# Editing a nanobody against a bacterial SCP2 domain-containing protein

The target was a bacterial SCP2 domain-containing protein, and the binder a 120-residue nanobody.

Target sequence: MAYTDVKETFEKMPSVFNAEKAQGIDAAVQYFIEGAGGGNWFIELKDGNCRVEEGTHDSPKVTITMNTGIWLALVNQEMSGMQAAMSGKLKAQGDTMLAQKIPLIFPL

Starting nanobody: QVQLQESGGGLVQAGGSLRLSCAASGSISSFSGVGWYRQAPGKQRELVAHSFLGSTTNYADSVKGRFTISRDNAKNTVYLQMNSLKPEDTAVYYCNALRGLAPGPGAEYWGQGTQVTVSS

Here is the predicted structure of the unmutated complex.
Amino acid sequence: MAYTDVKETFEKMPSVFNAEKAQGIDAAVQYFIEGAGGGNWFIELKDGNCRVEEGTHDSPKVTITMNTGIWLALVNQEMSGMQAAMSGKLKAQGDTMLAQKIPLIFPL
Amino acid sequence: QVQLQESGGGLVQAGGSLRLSCAASGSISSFSGVGWYRQAPGKQRELVAHSFLGSTTNYADSVKGRFTISRDNAKNTVYLQMNSLKPEDTAVYYCNALRGLAPGPGAEYWGQGTQVTVSS
């Protein structure tokens, strides 16, 4: 079932949150989804809990930027993160180890 | 479905070298992260080496400078070159691969492990 709405993907994350995979993490991941239908979203992990909100976090450990189409392609497994990053369509700055844990913590 | 199979383990004298291989049944170019973990008897599984997007690597302090992770996308294989081996490197080594950088269906794959034994 393919996602077509960026907001929907972020709003669904708490419902699939895997607290075991988030153990020991106290950090925030900032997403900047550019273009039509995009937005700024952050994921805050603290004490085995998550908070997923629209907006800009004050001190994210990693920032990930891409356009709406790339985000939906990644979430729908239509494009690989390697392909997106190598072609310059996805940029990750900061704690890349944290970035790789996001699919484990939020198995949409 | 993707399956990972490790090989190259075995018995080696301290100071020696081994190269572990992890063969994937599908294209490894689709994985955002690949890595090696190890577990010694009575210990928790620990990260040994991880490669993010083919260019960023992270190593456990205990292996830094001695071990090197690499991949060959044409052969769908991830490698761990282990040099200057010590008895404390004795463990079962597991290959790990992750797909995606965004939330999505969980795509984590583990191999079955290969035993490395380093004798003094």

The site was largely helical, combining nonpolar target residues such as Trp71, Leu74 and Leu104 with polar ones such as Thr96 and Gln100. Numbering is sequential along each chain, not by an antibody scheme. All structures and outcomes were computed, and none was checked by experiment. Each round edited the baseline, the best design up to that point.

## Round 1: P103R

Binder Pro103, in CDR3, rested against target Met13, Trp71, Ile102 and Leu108. The P103R variant was predicted to bind worse than the baseline. It had no reliable pose, plausibly because a long, charged side chain suited this nonpolar patch poorly.

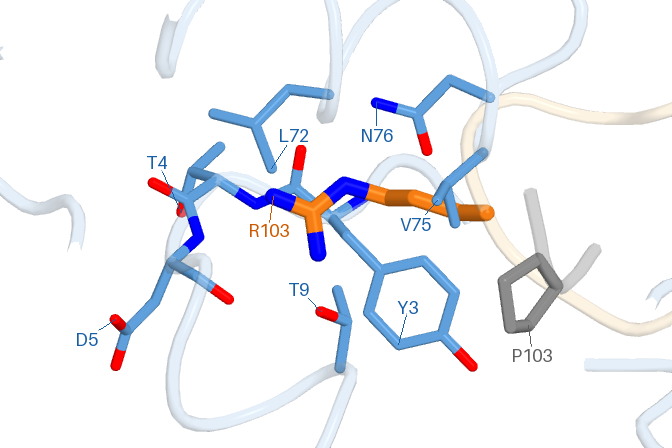
P103R overlaid on the earlier pose near target Leu72, Val75 and Asn76, with the old side chain gray, the new orange and target residues blue. The close-ups each come from a single predicted structure, whose polar contacts are dashed; some don't hold up in repeat predictions, and the text doesn't count them.

## Round 2: L53M

Binder Leu53, in CDR2, contacted target Met82 and Ala85. The variant was expected to associate about as readily as the baseline, which was retained. Methionine met target Gly81 and Ala85, and binder Leu101 gained a backbone hydrogen bond to target Tyr31. One nonpolar side chain apparently substituted for another.

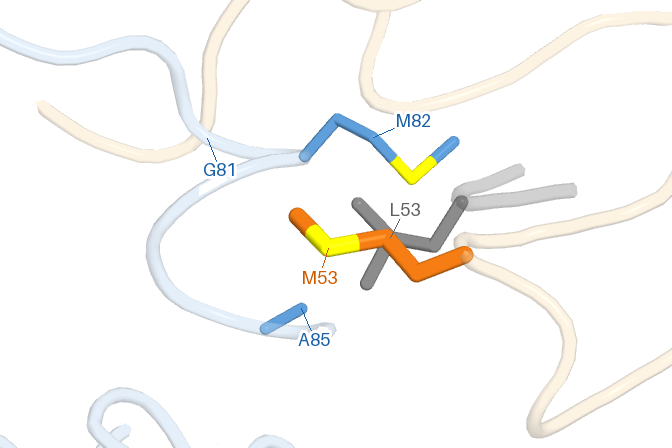
L53M with target Gly81, Met82 and Ala85.

## Round 3: E108M

Binder Glu108, in CDR3, lay against target Leu104. E108M was predicted to destabilize the complex. No dependable pose emerged, suggesting that glutamate supplied something beyond nonpolar contact.

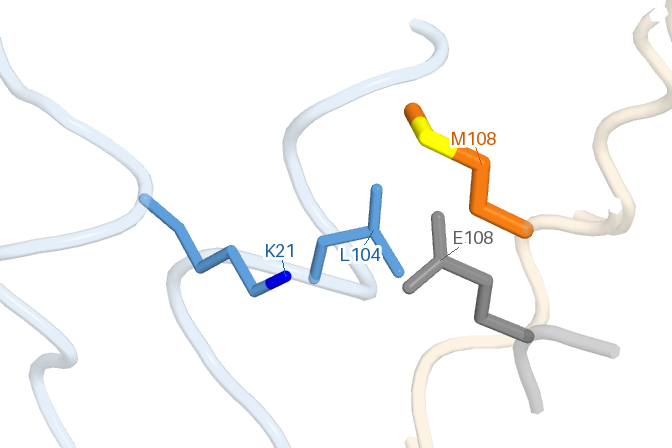
E108M with target Lys21 and Leu104.

## Round 4: L101Y

Binder Leu101, in CDR3, touched target Gly81 and Leu90. The tyrosine variant was modelled as a worse binder than the baseline. Its placement was uncertain, but a rigid ring may have fitted less well than leucine.

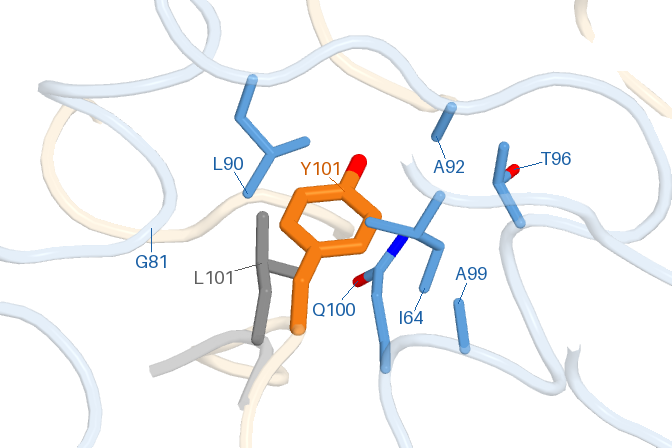
L101Y with target Ile64, Gly81 and Leu90.

## Round 5: G100F

Binder Gly100, in CDR3, grazed target Pro103. With phenylalanine, the nanobody was predicted to associate less readily. It could not be placed reliably, perhaps because the loop needed glycine's small size or flexibility.

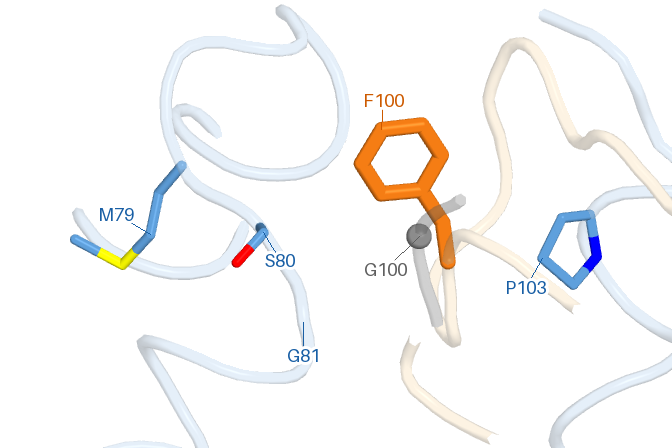
G100F with target Met79, Gly81 and Pro103.

## Round 6: E108V

Valine replaced binder Glu108 beside target Leu104. The edit destabilized the modelled complex. The pose was unresolved, and loss of the negative charge was a possible cause, as with methionine.

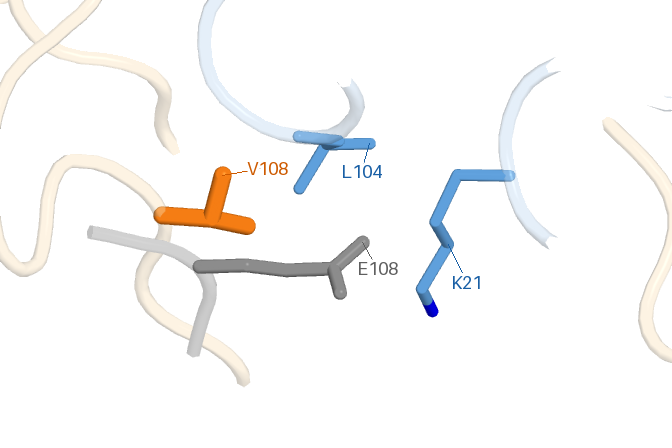
E108V with target Lys21 and Leu104.

## Round 7: A102L and G106P

In CDR3, binder Ala102 contacted target Trp71 and Leu74, while binder Gly106 brushed target Pro103. The variant was predicted to bind worse than the baseline. No trustworthy pose showed whether added bulk or a stiffer backbone was responsible.

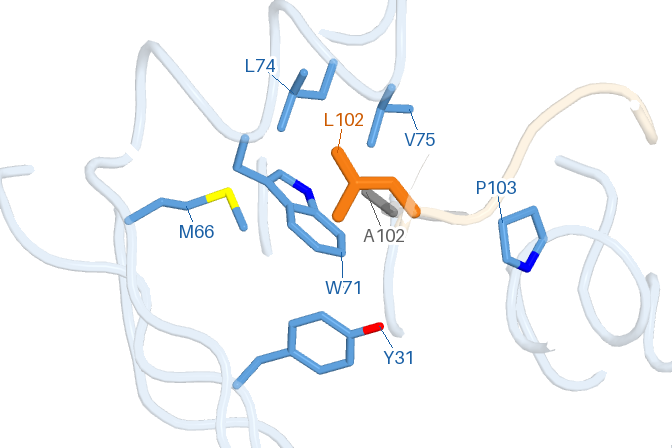
A102L with target Tyr31, Trp71 and Leu74.

## Round 8: L53D and A102S

Binder Leu53 touched target Met82 and Ala85, and binder Ala102 touched target Trp71 and Leu74. The variant was expected to associate less readily. Its pose was uncertain, though either edit could have put a polar group against a nonpolar surface.

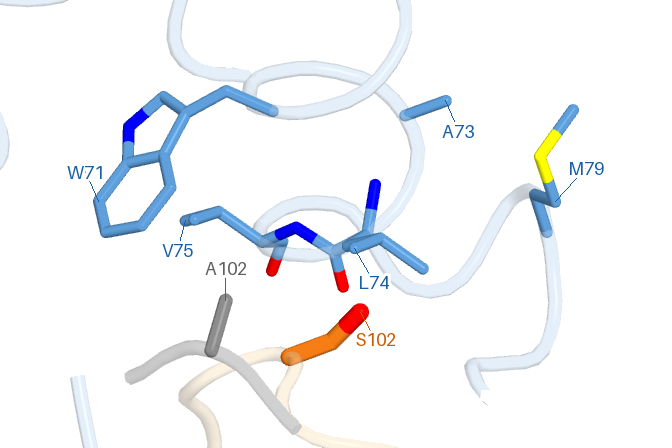
A102S overlaid on the earlier pose near target Trp71 and Leu74.

## Round 9: E108P

Proline replaced binder Glu108, the neighbour of target Leu104. The computed effect was a less stable complex, without a reliable pose. Three differently shaped nonpolar replacements had fared worse, suggesting a preference for glutamate's charge or polarity.

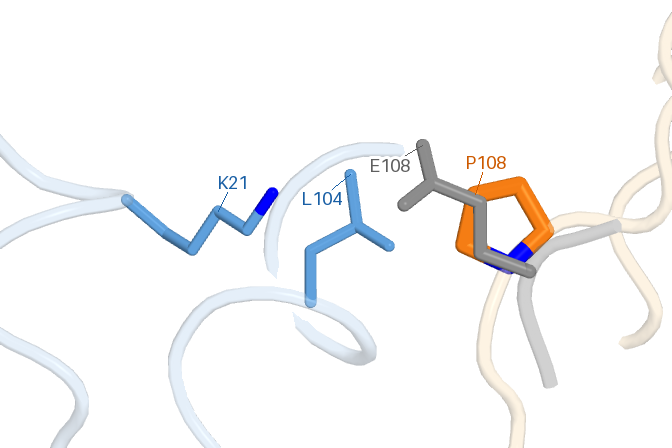
E108P with target Lys21 and Leu104.

## Round 10: L101H

Histidine replaced binder Leu101, which contacted target Gly81 and Leu90. The variant was modelled as a worse binder, so the starting design remained the baseline. Its contacts could not be assigned, but histidine, like tyrosine, brought a more polar ring that may have fitted poorly.

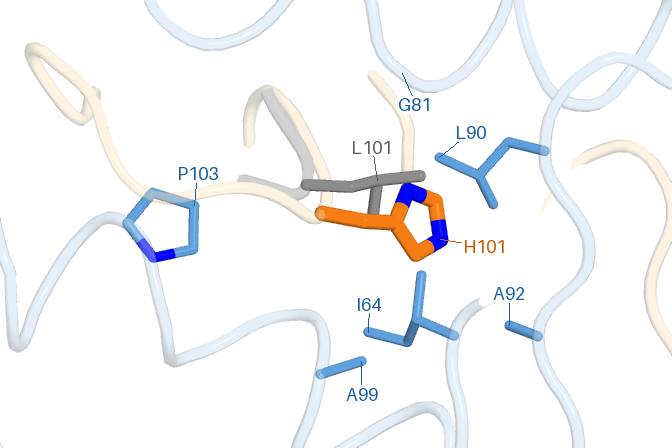
L101H with target Gly81, Leu90 and Ala99.

## Round 11: A102G and P105N

Binder Ala102 lay against target Trp71 and Leu74, and binder Pro105, also in CDR3, against target Gln77. The variant was predicted to associate more readily and became the baseline.

Gly102 made only glancing contacts, while Asn105 stayed against target Gln77. Binder Leu101 gained target Ala99, and binder Pro103 exchanged target Met13, Ile102 and Leu108 for Leu74 and Val75. Greater flexibility may have let the loop resettle, although neither edit could be credited alone.

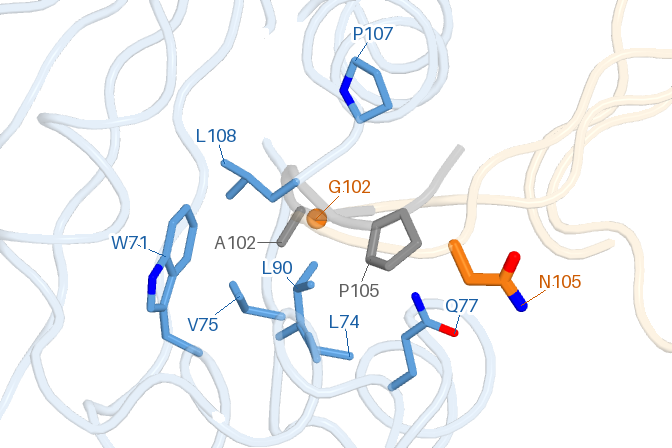
A102G and P105N with target Trp71, Leu74 and Gln77.

## Round 12: P103V

Binder Pro103 now rested on target Trp71, Leu74 and Val75. P103V was predicted to stabilize the complex greatly and was carried forward with A102G and P105N.

Valine kept the same partners. Binder Ser32 and Leu101 gained contact with target Gln100, and the binder's Gly102 backbone formed a hydrogen bond to target Tyr31, while binder Tyr37 lost target Met97. Removing the proline ring probably freed the backbone while preserving nonpolar packing.

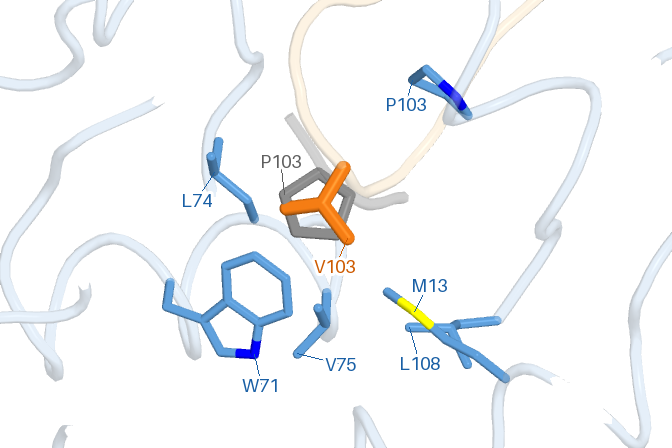
P103V with target Trp71, Leu74 and Val75.

## Round 13: L101I and G102R

Binder Leu101 contacted target Gly81, Leu90, Ala99 and Gln100, and binder Gly102 made backbone hydrogen bonds with target Tyr31 and Ala99. The variant was predicted to bind far worse than the baseline. It lacked a credible pose; arginine may have crowded the site, or isoleucine's branching may have disturbed the loop.

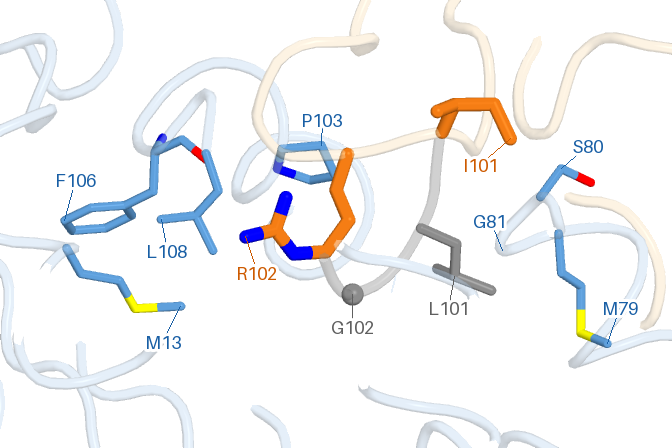
L101I and G102R overlaid on the earlier pose near target Met79, Gly81 and Pro103.

## Round 14: G102F and A107L

Binder Gly102 was hydrogen-bonded to target Tyr31 and Ala99, while binder Ala107, in CDR3, skimmed target Leu104. The variant was expected to associate far less readily.

Phe102 kept the Tyr31 bond and touched target Ile64, Leu90, Ala92 and Ala99, while Leu107 remained peripheral. Despite further gains elsewhere, binder Ser32 lost its packing against target Gln100, and binder Gly33 its hydrogen bond there. Accommodating the ring may have displaced CDR1, though its effect was not isolated.

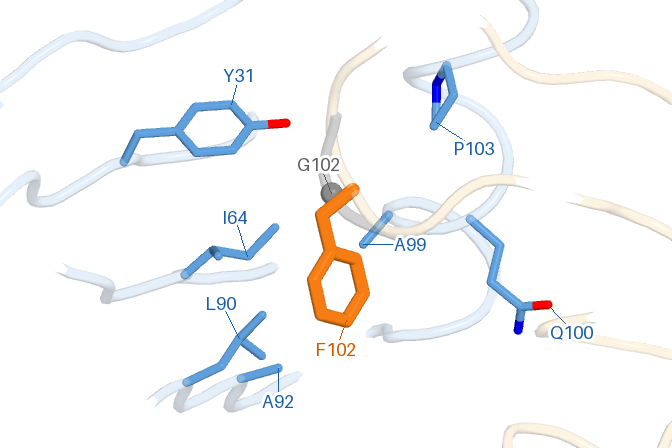
G102F with target Tyr31, Ile64 and Leu90.

## Round 15: L53Q and L101W

In this baseline, binder Leu53 touched target Met86, and binder Leu101 touched target Gly81, Leu90, Ala99 and Gln100. The edits destabilized the modelled complex.

Gln53 shifted to target Met82. Trp101 added target Met82, Ala92 and Thr96, but binder Val103 lost target Val75. The larger ring may have moved the loop, or glutamine may have suited its nonpolar surroundings poorly.

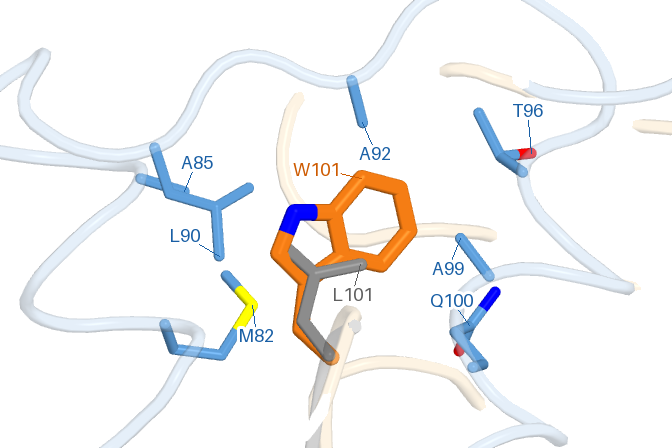
L101W with target Met82, Leu90 and Thr96.

## Round 16: F31L and F52R

Binder Phe31, in CDR1, grazed target Met82, and binder Phe52, in CDR2, lay against target Thr96 and Gln100. The variant was modelled as a far worse binder.

Leu31 remained marginal, while Arg52 kept both partners and hydrogen-bonded to Thr96. Binder Ser32 and Gly33 lost their existing hydrogen bonds to target Gln100. That loss may have outweighed a replacement backbone bond from Ser32 and a salt bridge between binder Glu108 and target Lys21.

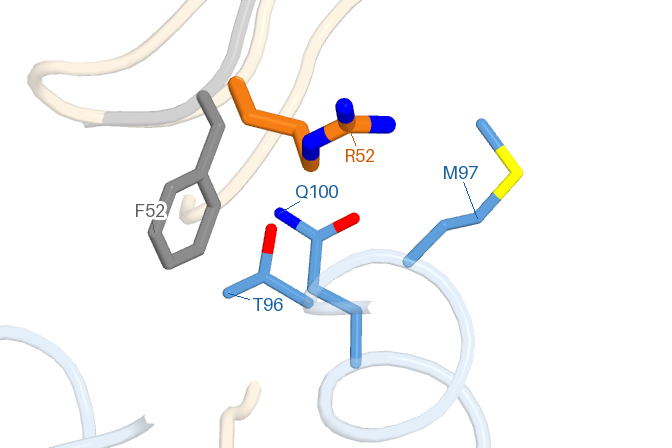
F52R with target Thr96, Met97 and Gln100.

## Round 17: G102A and G104K

Binder Gly102 bonded to target Tyr31 and Ala99, while binder Gly104 lightly touched target Leu74, Val75 and Pro103. The variant was predicted to associate far less readily. No reliable pose was found, and either added side chain might have obstructed this stretch of CDR3.

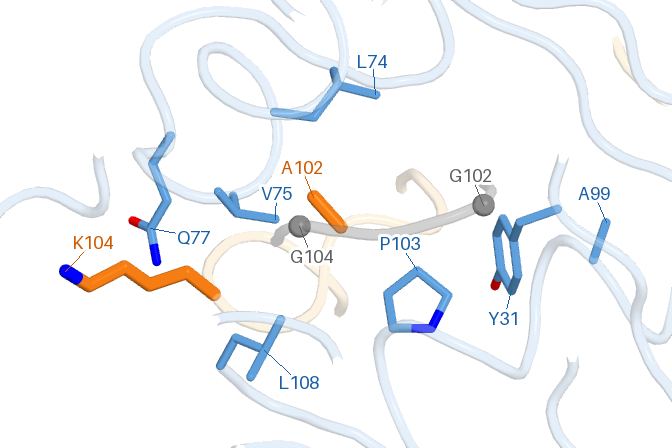
G102A and G104K overlaid on the earlier pose near target Tyr31, Leu74 and Val75.

## Round 18: F52Q and G106V

Binder Phe52 contacted target Thr96 and Gln100, and binder Gly106 brushed target Pro103 and Leu104. The edits were predicted to destabilize the complex. In an altered pose, Gln52 hydrogen-bonded to target Thr96 but lost Gln100, while Val106 met target Leu104. Either the lost aromatic surface or reduced loop flexibility could have been responsible.

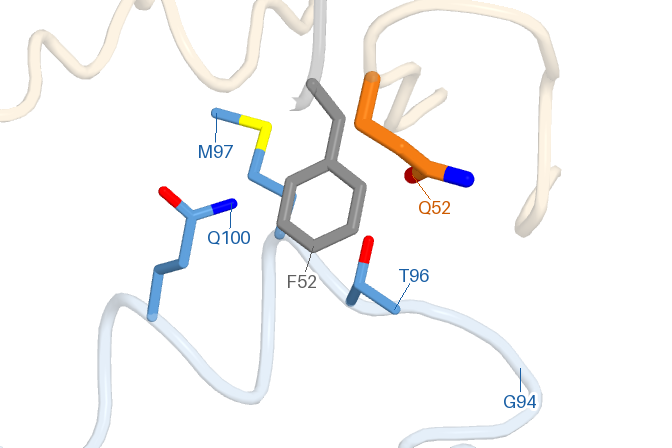
F52Q with target Thr96, Met97 and Gln100.

## Round 19: F31L and L98W

Binder Phe31 skimmed target Met82, and binder Leu98, in CDR3, rested on target Gln100. The variant was predicted to bind worse than the baseline. Leu31 stayed marginal, and Trp98 added target Lys101 and Leu104. Binder Glu108 lost its salt bridge to that lysine, possibly because tryptophan intruded.

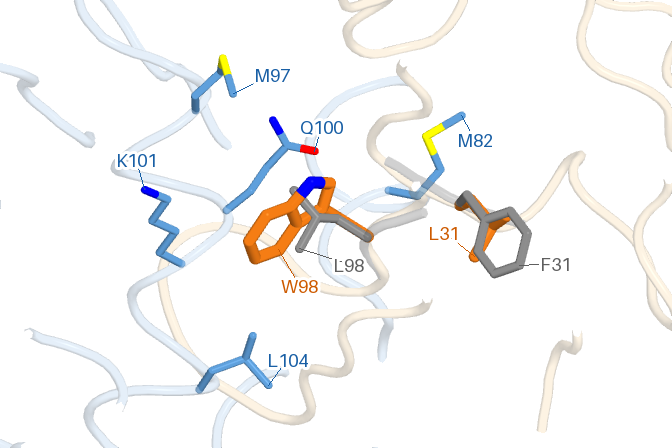
L98W and F31L with target Met82, Gln100 and Lys101.

## The final design and what the predictions favored

The best design came from round 12. It carried A102G, P103V and P105N, had a confidently modelled interface and was predicted to bind far better than the starting nanobody.

Final sequence: QVQLQESGGGLVQAGGSLRLSCAASGSISSFSGVGWYRQAPGKQRELVAHSFLGSTTNYADSVKGRFTISRDNAKNTVYLQMNSLKPEDTAVYYCNALRGLGVGNGAEYWGQGTQVTVSS

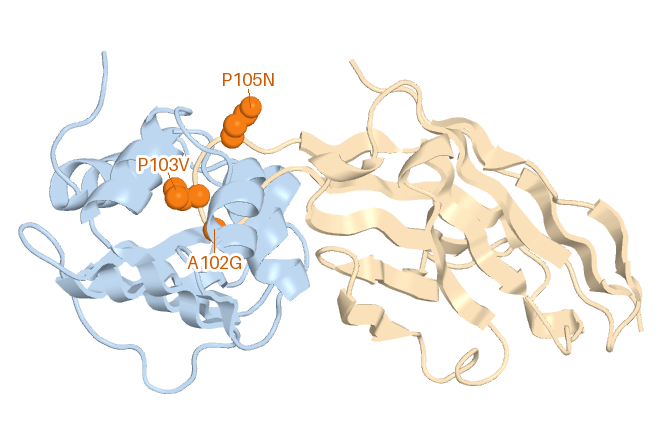
The final complex, with the target pale blue, the binder pale orange and the side chains changed by A102G, P103V and P105N as orange spheres.

The predictions favored a compact CDR3 with moderately sized nonpolar side chains: binder Leu101 against target Leu90 and Ala99, and binder Val103 against target Trp71, Leu74 and Val75. Between them, Gly102 offered its backbone to target Tyr31 and Ala99. Binder Asn105 lay against target Gln77, and acidic binder Glu108 paired with target Lys101.

Target Gln100 formed a second anchor, with hydrogen bonds to binder Ser32, Gly33 and His50 and packing from aromatic Phe52 and aliphatic Leu98. Binder position 53 accepted leucine or methionine in the starting design.

The predictions disfavored rings at binder positions 100 and 101, arginine at 103 and nonpolar replacements at 108. Paired edits also argued, less directly, against enlarging 98, 102, 104 or 106 and against polar residues at 52 or 53. Extra contacts from larger side chains brought no predicted benefit when existing interactions were lost.